An aspartate at the end of a β-strand stands out on this target, a negative charge right beside a patch of leucine, isoleucine and valine side chains. The protein is a PemK/MazF family toxin from a Bacillus type II toxin-antitoxin system, and the binder is a nanobody of 118 residues. Every structure and binding effect described here is computed, not measured.

The target sequence is: MSPKPGEIYNAFFQYEDGSGGKYRPVLVMDVDSGLFIAVAIKVTTSKPKEGFTDPIHTSRLPIKDWKAAGLDKESYAQCSTFELFKYVDLKRYRGKLSSDDYEAIYNEYLKYTS

The starting nanobody is: EVQLVESGGGLVQPGGSLTLSCAASGFTYTILSMAWYRQAPGKKRELVAGIVLSIRAIYMDSVKGRFTISRDNAKNSVYLQMNSLRAEDTAVYYCAAQRASDSPYAYWGQGTLVTVSS

Backbone model:
Amino acid sequence: MSPKPGEIYNAFFQYEDGSGGKYRPVLVMDVDSGLFIAVAIKVTTSKPKEGFTDPIHTSRLPIKDWKAAGLDKESYAQCSTFELFKYVDLKRYRGKLSSDDYEAIYNEYLKYTS
Amino acid sequence: EVQLVESGGGLVQPGGSLTLSCAASGFTYTILSMAWYRQAPGKKRELVAGIVLSIRAIYMDSVKGRFTISRDNAKNSVYLQMNSLRAEDTAVYYCAAQRASDSPYAYWGQGTLVTVSS
């Protein structure tokens, strides 16, 4: 299996406190096919909230075409929150972002990869 | 334009150590991955070690536990610490890079020779 940028998979994403985790949708932003590693963003149903200045909240962008992308609910890309996954750890393909959604989300994600 | 410059190669005895360095310049986009490849005479170029976003290091099996890749973003540099060197590690070592939006590895250095010999 060869994941591509813009694709959505289920993957195990640990809770921030290290107490465990859950499988959730993740959005592939970049891949290294030579190392079999994907960089993927956390997908959340938590809406952006006013009054926050931290990247967790300010980096949430809507996935405008979420249903076409294979998501069950209105969803947001939390662009500051990404993990590295081995290809084998990306499970069930969900779908693919529209070009417009991918471009907007990728540009926001780039702010946090330096 | 984009340049990758390797250094640190040389002649070393078996069991010895070397540190290879690669300085990257001219990048206007995030470098997703940097890697070291090697090529012995008459052989195909092979991946030795790679590092994604300065976070995830990957090694070929024969160098695990002996080689360590690391990356210094402030200096735009990647390093390969090579310990317990063996004759079979003799090769020209190449630094390579992949930009976040480009795939596969599109940028290569000129290479630095490592010779492990008594």

Numbering runs sequentially along each chain and follows no antibody scheme. In the starting model, that aspartate, Asp32, takes hydrogen bonds from the binder's Ser33 in the CDR1 loop and Tyr105 in CDR3. Nearby, binder Leu32 rests against target Asp30, and binder Gln98 bonds to the backbone of target Val31. CDR2 lays Val52, Leu53, Ile55, Arg56 and Ile58 over the target's Ile37, Val39 and Leu84, while the nanobody's framework residue Leu47 meets target Leu35. Each variant makes one substitution in the best design so far.

Does V52L weaken the interaction between the binder and the target? Yes, it is predicted to weaken it. The binder's Val52 sits against target Ile37 and Leu84, and with leucine the nanobody has no reliable placement. Leucine is also hydrophobic, but it is longer and branches farther from the backbone, so shape is the likely problem. Valine stays.

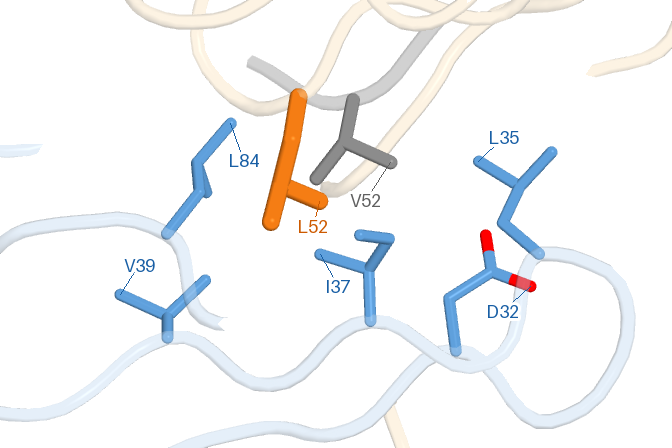
V52L, with the old side chain in gray, the new one in orange, and target Asp32, Leu35, Ile37, Val39 and Leu84 in blue. These views use one predicted model apiece and draw its polar contacts as dashes; the text follows the consensus of the predictions, so the two can differ.

Is the S101G variant going to bind the target worse? No, it is predicted to bind better. Ser101, in the binder's CDR3, only brushes target Asp30 and Tyr106, whereas glycine hydrogen-bonds to both through its backbone. Having no side chain probably lets the loop bend or approach closely enough to make those bonds. Gly101 is carried forward.

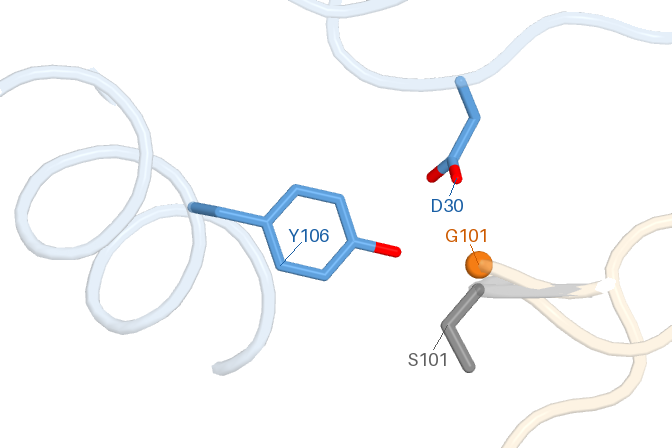
S101G beside target Asp30 and Tyr106.

Judge the S33N variant: does binding to the target drop? Yes, predicted binding drops sharply. The binder's Ser33 hydrogen-bonds to target Asp32, and the asparagine version yields no trustworthy complex. Asparagine can donate hydrogen bonds too, but its amide may be too bulky for a spot that suits a small hydroxyl. Serine is kept.

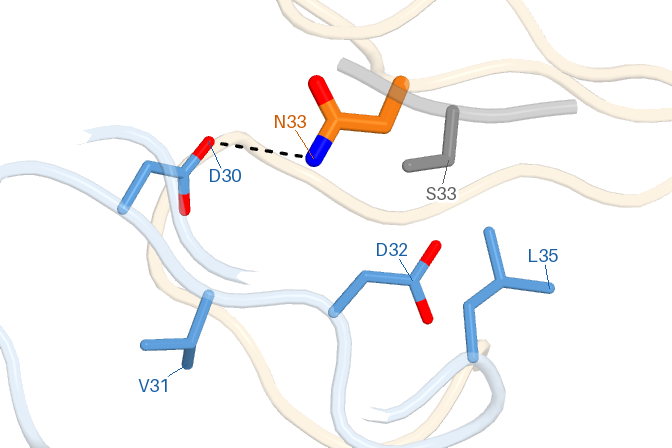
S33N with target Asp30, Val31, Asp32 and Leu35.

Does I51Y compromise binding relative to the best design so far? Yes, it severely compromises predicted binding. Ile51, in the binder's CDR2, hardly reaches target Leu35, yet with tyrosine the docking becomes uncertain. So faint a contact does not explain the loss, though the ring might disturb the nanobody's own packing. Isoleucine remains.

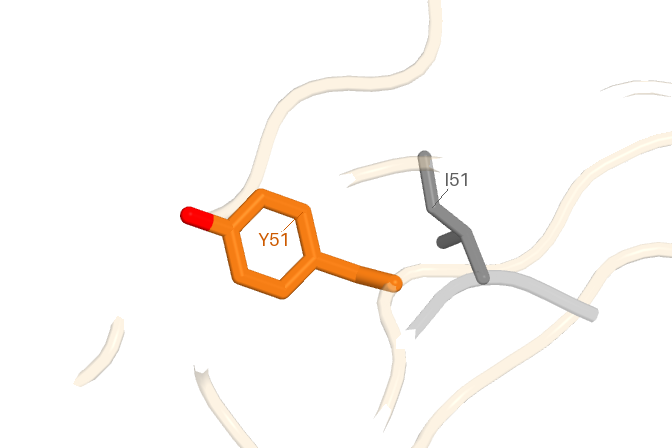
I51Y, with no target residue close enough to be drawn.

Would the G50F variant bind the target less well than the best design so far? Yes, far less well, according to the prediction. The binder's Gly50, at the start of CDR2, grazes target Leu35, and phenylalanine leaves the complex unresolved. A glycine this near the target may have no room for a ring, and the substitution is dropped.

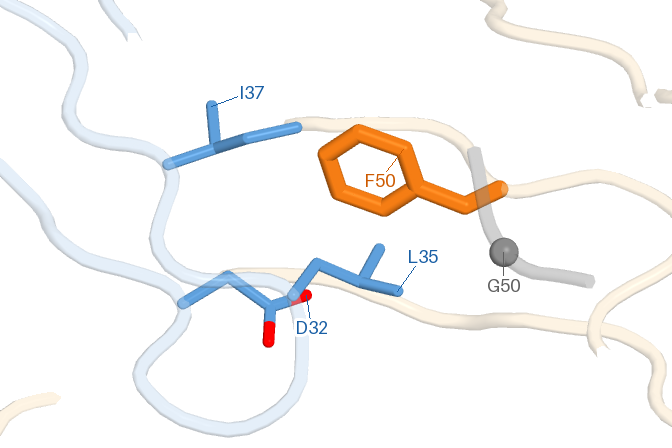
G50F near target Asp32, Leu35 and Ile37.

Does A100E weaken the interaction? Yes, the computed interaction is much weaker. Ala100, in the binder's CDR3, lightly touches target Asp30 and Tyr106, and the glutamate variant finds no dependable fit. Its extra length could crowd the loop, and its charge could add repulsion from that aspartate. Alanine stays.

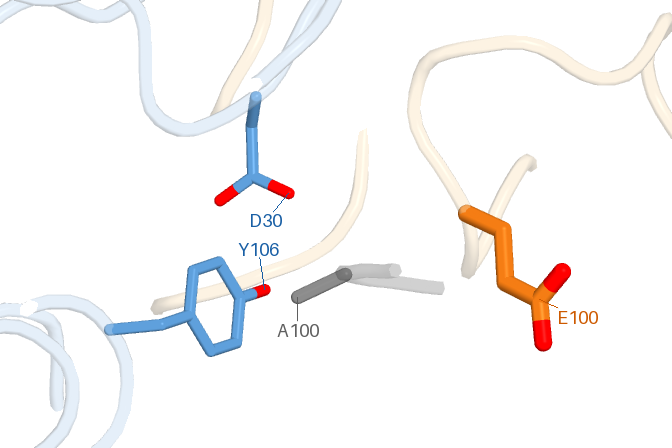
A100E laid onto the earlier design's pose, with target Asp30 and Tyr106.

Is the A100L variant going to bind worse? Yes, it is expected to bind far worse. Alanine's light contact with target Asp30 and Tyr106 again gives way to an uncertain placement. Leucine is uncharged, so bulk is the simplest explanation for both results, and the binder keeps Ala100.

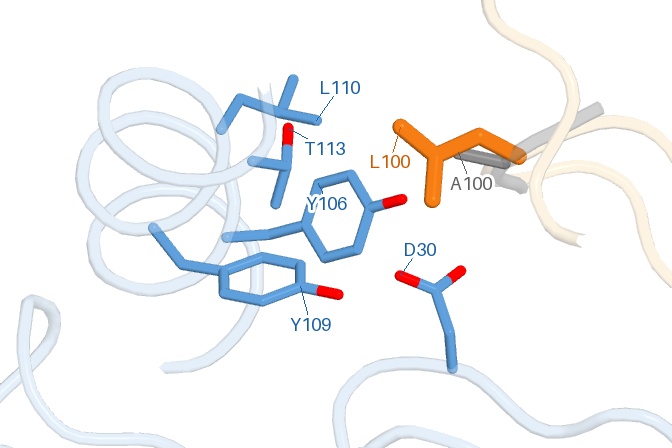
A100L with target Asp30, Tyr106, Tyr109, Leu110 and Thr113.

Consider the Y29H variant: does binding drop? No, predicted binding climbs. Neither tyrosine nor histidine at this position in the binder's CDR1 makes lasting contact with the target, so the contacts offer no explanation. An indirect effect on the loop's shape is possible. His29 joins Gly101 in the best design so far.

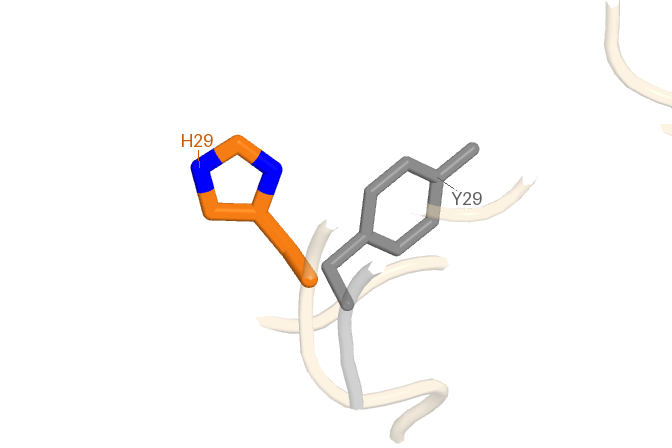
Y29H, with no target residue near enough to appear.

Does V52F compromise binding relative to the best design so far? Yes, modelled binding suffers badly. The binder's valine nestles against target Ile37 and Leu84, but phenylalanine gives no credible arrangement of the two proteins. As with leucine, the larger side chain probably overfills the space, and valine is retained.

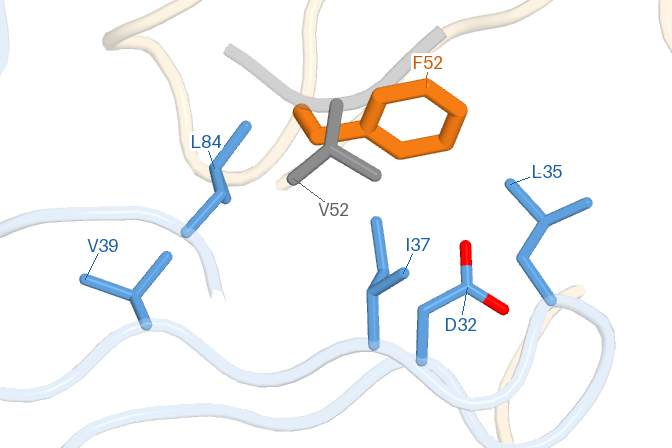
V52F among target Asp32, Leu35, Ile37, Val39 and Leu84.

Would the Q98Y variant bind less well? Yes, it is predicted to bind much less well. Gln98, in the binder's CDR3, hydrogen-bonds to the backbone of target Val31, while tyrosine gives up that bond and leans on target Asp32. The binder's Tyr105 loses both its hydrogen bond and its packing with that aspartate, and binder Ile58 comes away from target Leu35. The new ring seems to win its contact by displacing a better partner, so glutamine stays.

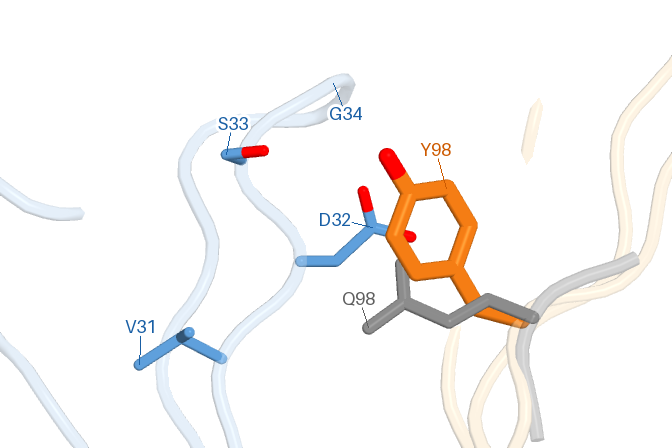
Q98Y alongside target Val31, Asp32, Ser33 and Gly34.

Does T30S weaken the interaction? No, the predicted interaction is essentially unaffected. Thr30, in the binder's CDR1, skims Leu110 and Thr113 on a target helix, and serine skims only the leucine. Serine keeps the hydroxyl and lacks a methyl group, which apparently contributes little here. With nothing gained, threonine remains.

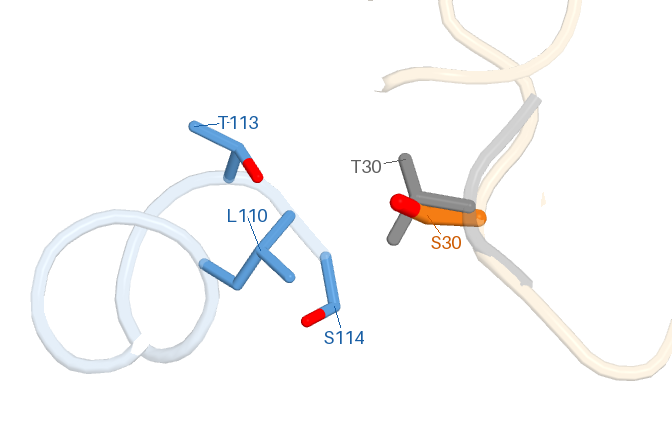
T30S beside target Leu110, Thr113 and Ser114.

Is the I51L variant going to bind the target worse? Yes, far worse in the prediction. The binder's Ile51 has only a glancing contact with target Leu35, yet even its isomer leaves the binding mode in doubt. Size alone cannot account for both leucine and tyrosine. Isoleucine's particular shape may help support CDR2, and it is kept.

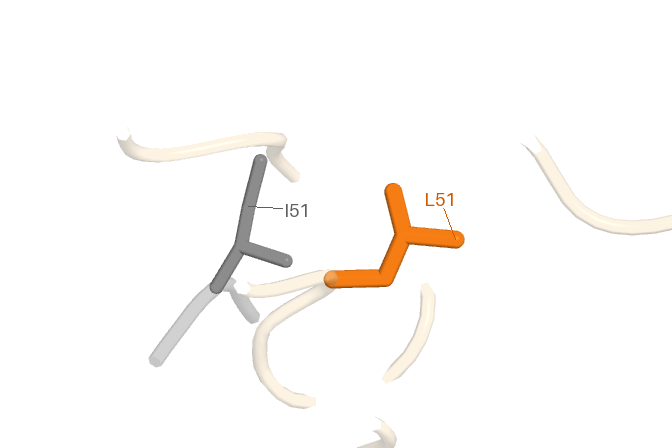
I51L, with no target residue within drawing range.

Judge the G50M variant: does binding drop? Yes, computed binding drops steeply. Where the binder's Gly50 just reaches target Leu35, methionine produces no convincing complex. A flexible chain can often bend around an obstacle that blocks a ring, so this suggests there is very little space. Glycine stays.

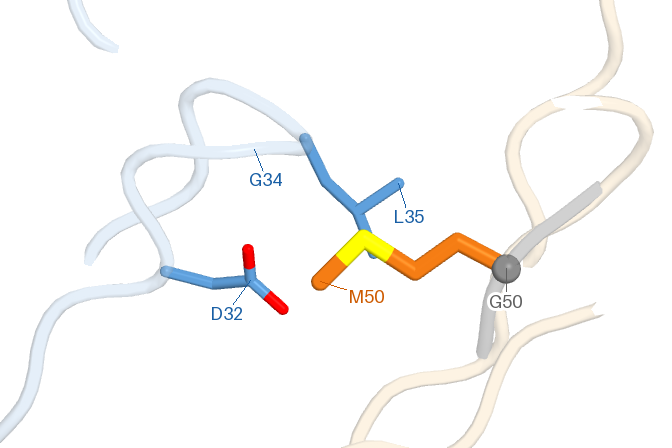
G50M laid onto the earlier design's pose, with target Asp32, Gly34 and Leu35.

Does G50L compromise binding? Yes, the predicted loss is large. Leucine could in principle turn glycine's faint touch on target Leu35 into hydrophobic packing, but the nanobody no longer settles into a clear position. Aromatic, flexible and branched side chains all fare alike, which points to crowding or a backbone shape that needs glycine. The binder keeps Gly50.

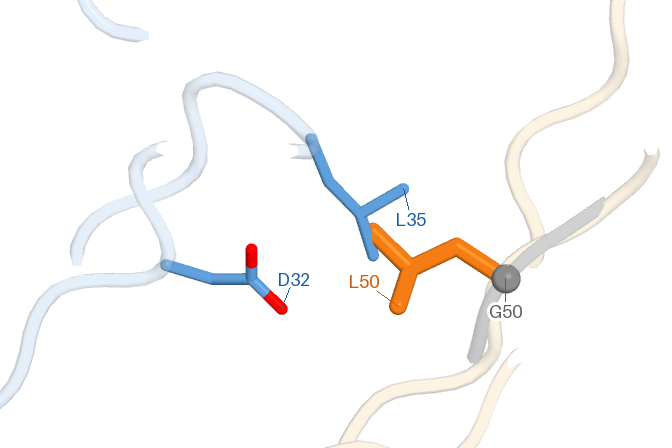
G50L laid onto the earlier design's pose, with target Asp32 and Leu35.

Would the S33Y variant bind less well than the best design so far? Yes, its expected binding is far weaker. The binder's Ser33 offers its hydroxyl to target Asp32, and with tyrosine no reliable docking emerges. Tyrosine carries its own hydroxyl at the far end of a ring, probably well beyond where the bond can form. Serine remains.

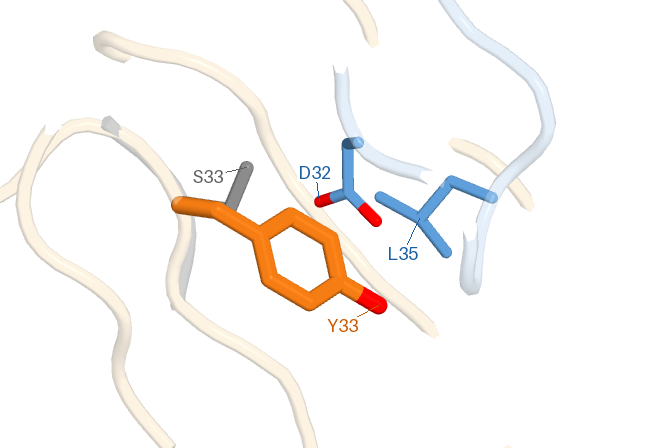
S33Y laid onto the earlier design's pose, with target Asp32 and Leu35.

Does V52W weaken the interaction? Yes, it greatly weakens the modelled interaction. The largest side chain replaces the binder's valine against target Ile37 and Leu84, and the complex becomes too uncertain to assign new contacts. This fits a space that valine already fills, and the substitution is set aside.

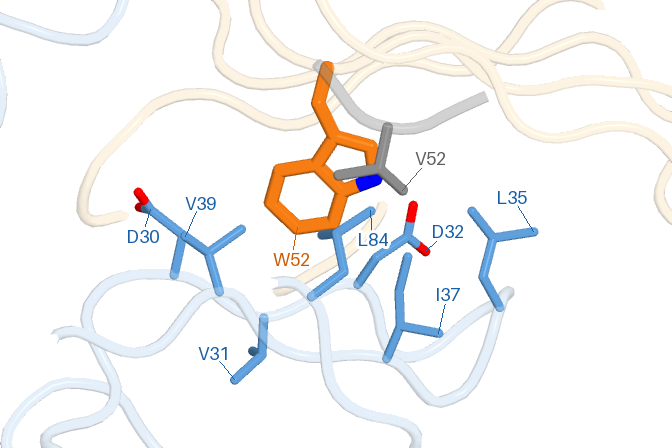
V52W with target residues including Asp32, Leu35, Ile37, Val39 and Leu84.

Is the P104Y variant going to bind worse? No, it is predicted to bind better. Proline and tyrosine at this position in the binder's CDR3 both merely graze target Ser33, but the neighboring binder residue, Ser103, gains a backbone hydrogen bond to it. Proline restricts the backbone, so the benefit may come more from freeing the loop than from adding a ring. Tyr104 is carried forward with His29 and Gly101.

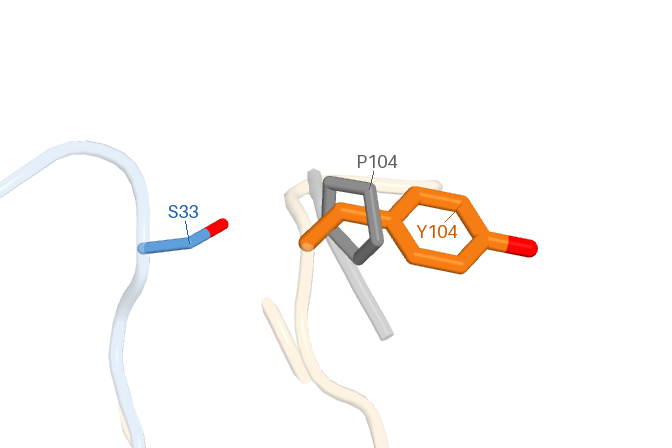
P104Y beside target Ser33.

Take the V52M variant: does binding drop? Yes, predicted binding falls a long way. Methionine keeps valine's contacts with target Ile37 and Leu84 and also reaches target Asp32 and Val39. However, a hydrogen bond that the best design so far makes between binder Thr30 and target Thr113 disappears. The longer side chain may crowd the aspartate and shift the nanobody, a reminder that touching more residues need not mean fitting better. Valine stays.

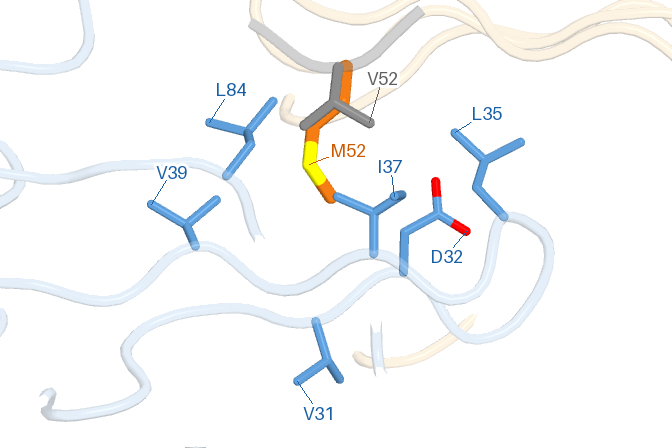
V52M among target Val31, Asp32, Leu35, Ile37, Val39 and Leu84.

Does S33A compromise binding relative to the best design so far? Yes, it compromises predicted binding. Alanine lacks the hydroxyl of the binder's Ser33, so the hydrogen bond to target Asp32 dwindles to a faint touch. The loss is milder than with asparagine or tyrosine, suggesting that the bond matters and that excess bulk costs still more. Serine is kept.

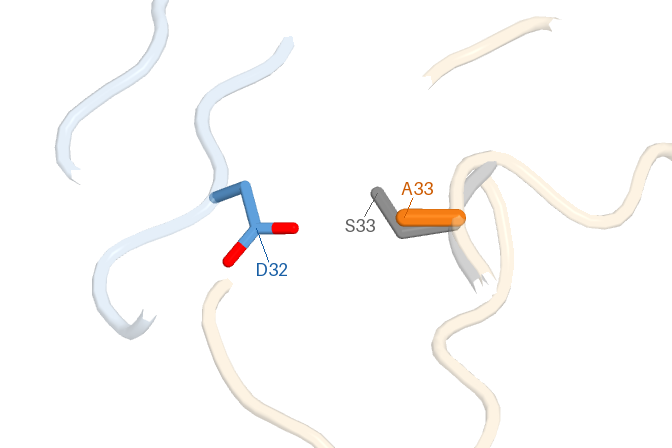
S33A next to target Asp32.

The best design overall carries Y29H, S101G and P104Y. It is predicted to bind far better than the start, with a well-defined modelled interface.

Its sequence is: EVQLVESGGGLVQPGGSLTLSCAASGFTHTILSMAWYRQAPGKKRELVAGIVLSIRAIYMDSVKGRFTISRDNAKNSVYLQMNSLRAEDTAVYYCAAQRAGDSYYAYWGQGTLVTVSS

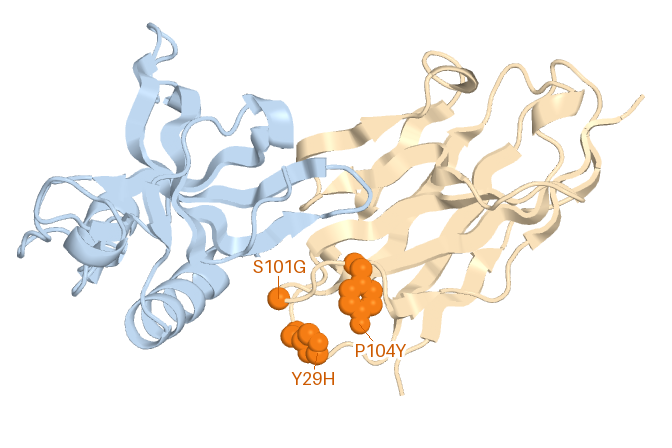
The whole final complex, with the target in pale blue, the binder in pale orange and the side chains that differ from the start as orange spheres.

The predictions favor a binder that meets the polar stretch from target Asp30 to Ser33 with well-placed hydrogen bonds. Target Asp32 takes the hydroxyls of binder Ser33 and Tyr105, and the backbone of target Val31 pairs with the amide of binder Gln98. CDR3 does best when its own backbone can join in, with a small Ala100, with Gly101 bonding to target Asp30 and Tyr106, and with tyrosine replacing Pro104 beside Ser103, which bonds to target Ser33. In CDR1, Leu32 rests on target Asp30 and Thr30 bonds to target Thr113, while His29 is favored without any steady contact.

On the hydrophobic patch, the predictions favor a close fit, above all a compact valine at binder position 52 against target Ile37 and Leu84. Around it, binder Leu47 and Ile58 cover target Leu35, binder Leu53 meets target Val39 and Phe82, and binder Ile55 and Arg56 lie against target Leu84, with the arginine also bonding to its backbone. These surrounding positions are not varied, so their roles rest on the modelled structure alone.

The main thing to avoid is added bulk at binder positions 33, 50, 52, 98 and 100. Removing the hydroxyl of the binder's Ser33 or reshaping its Ile51 also costs predicted binding. On this target, a binder residue that makes little contact does not necessarily have room to grow.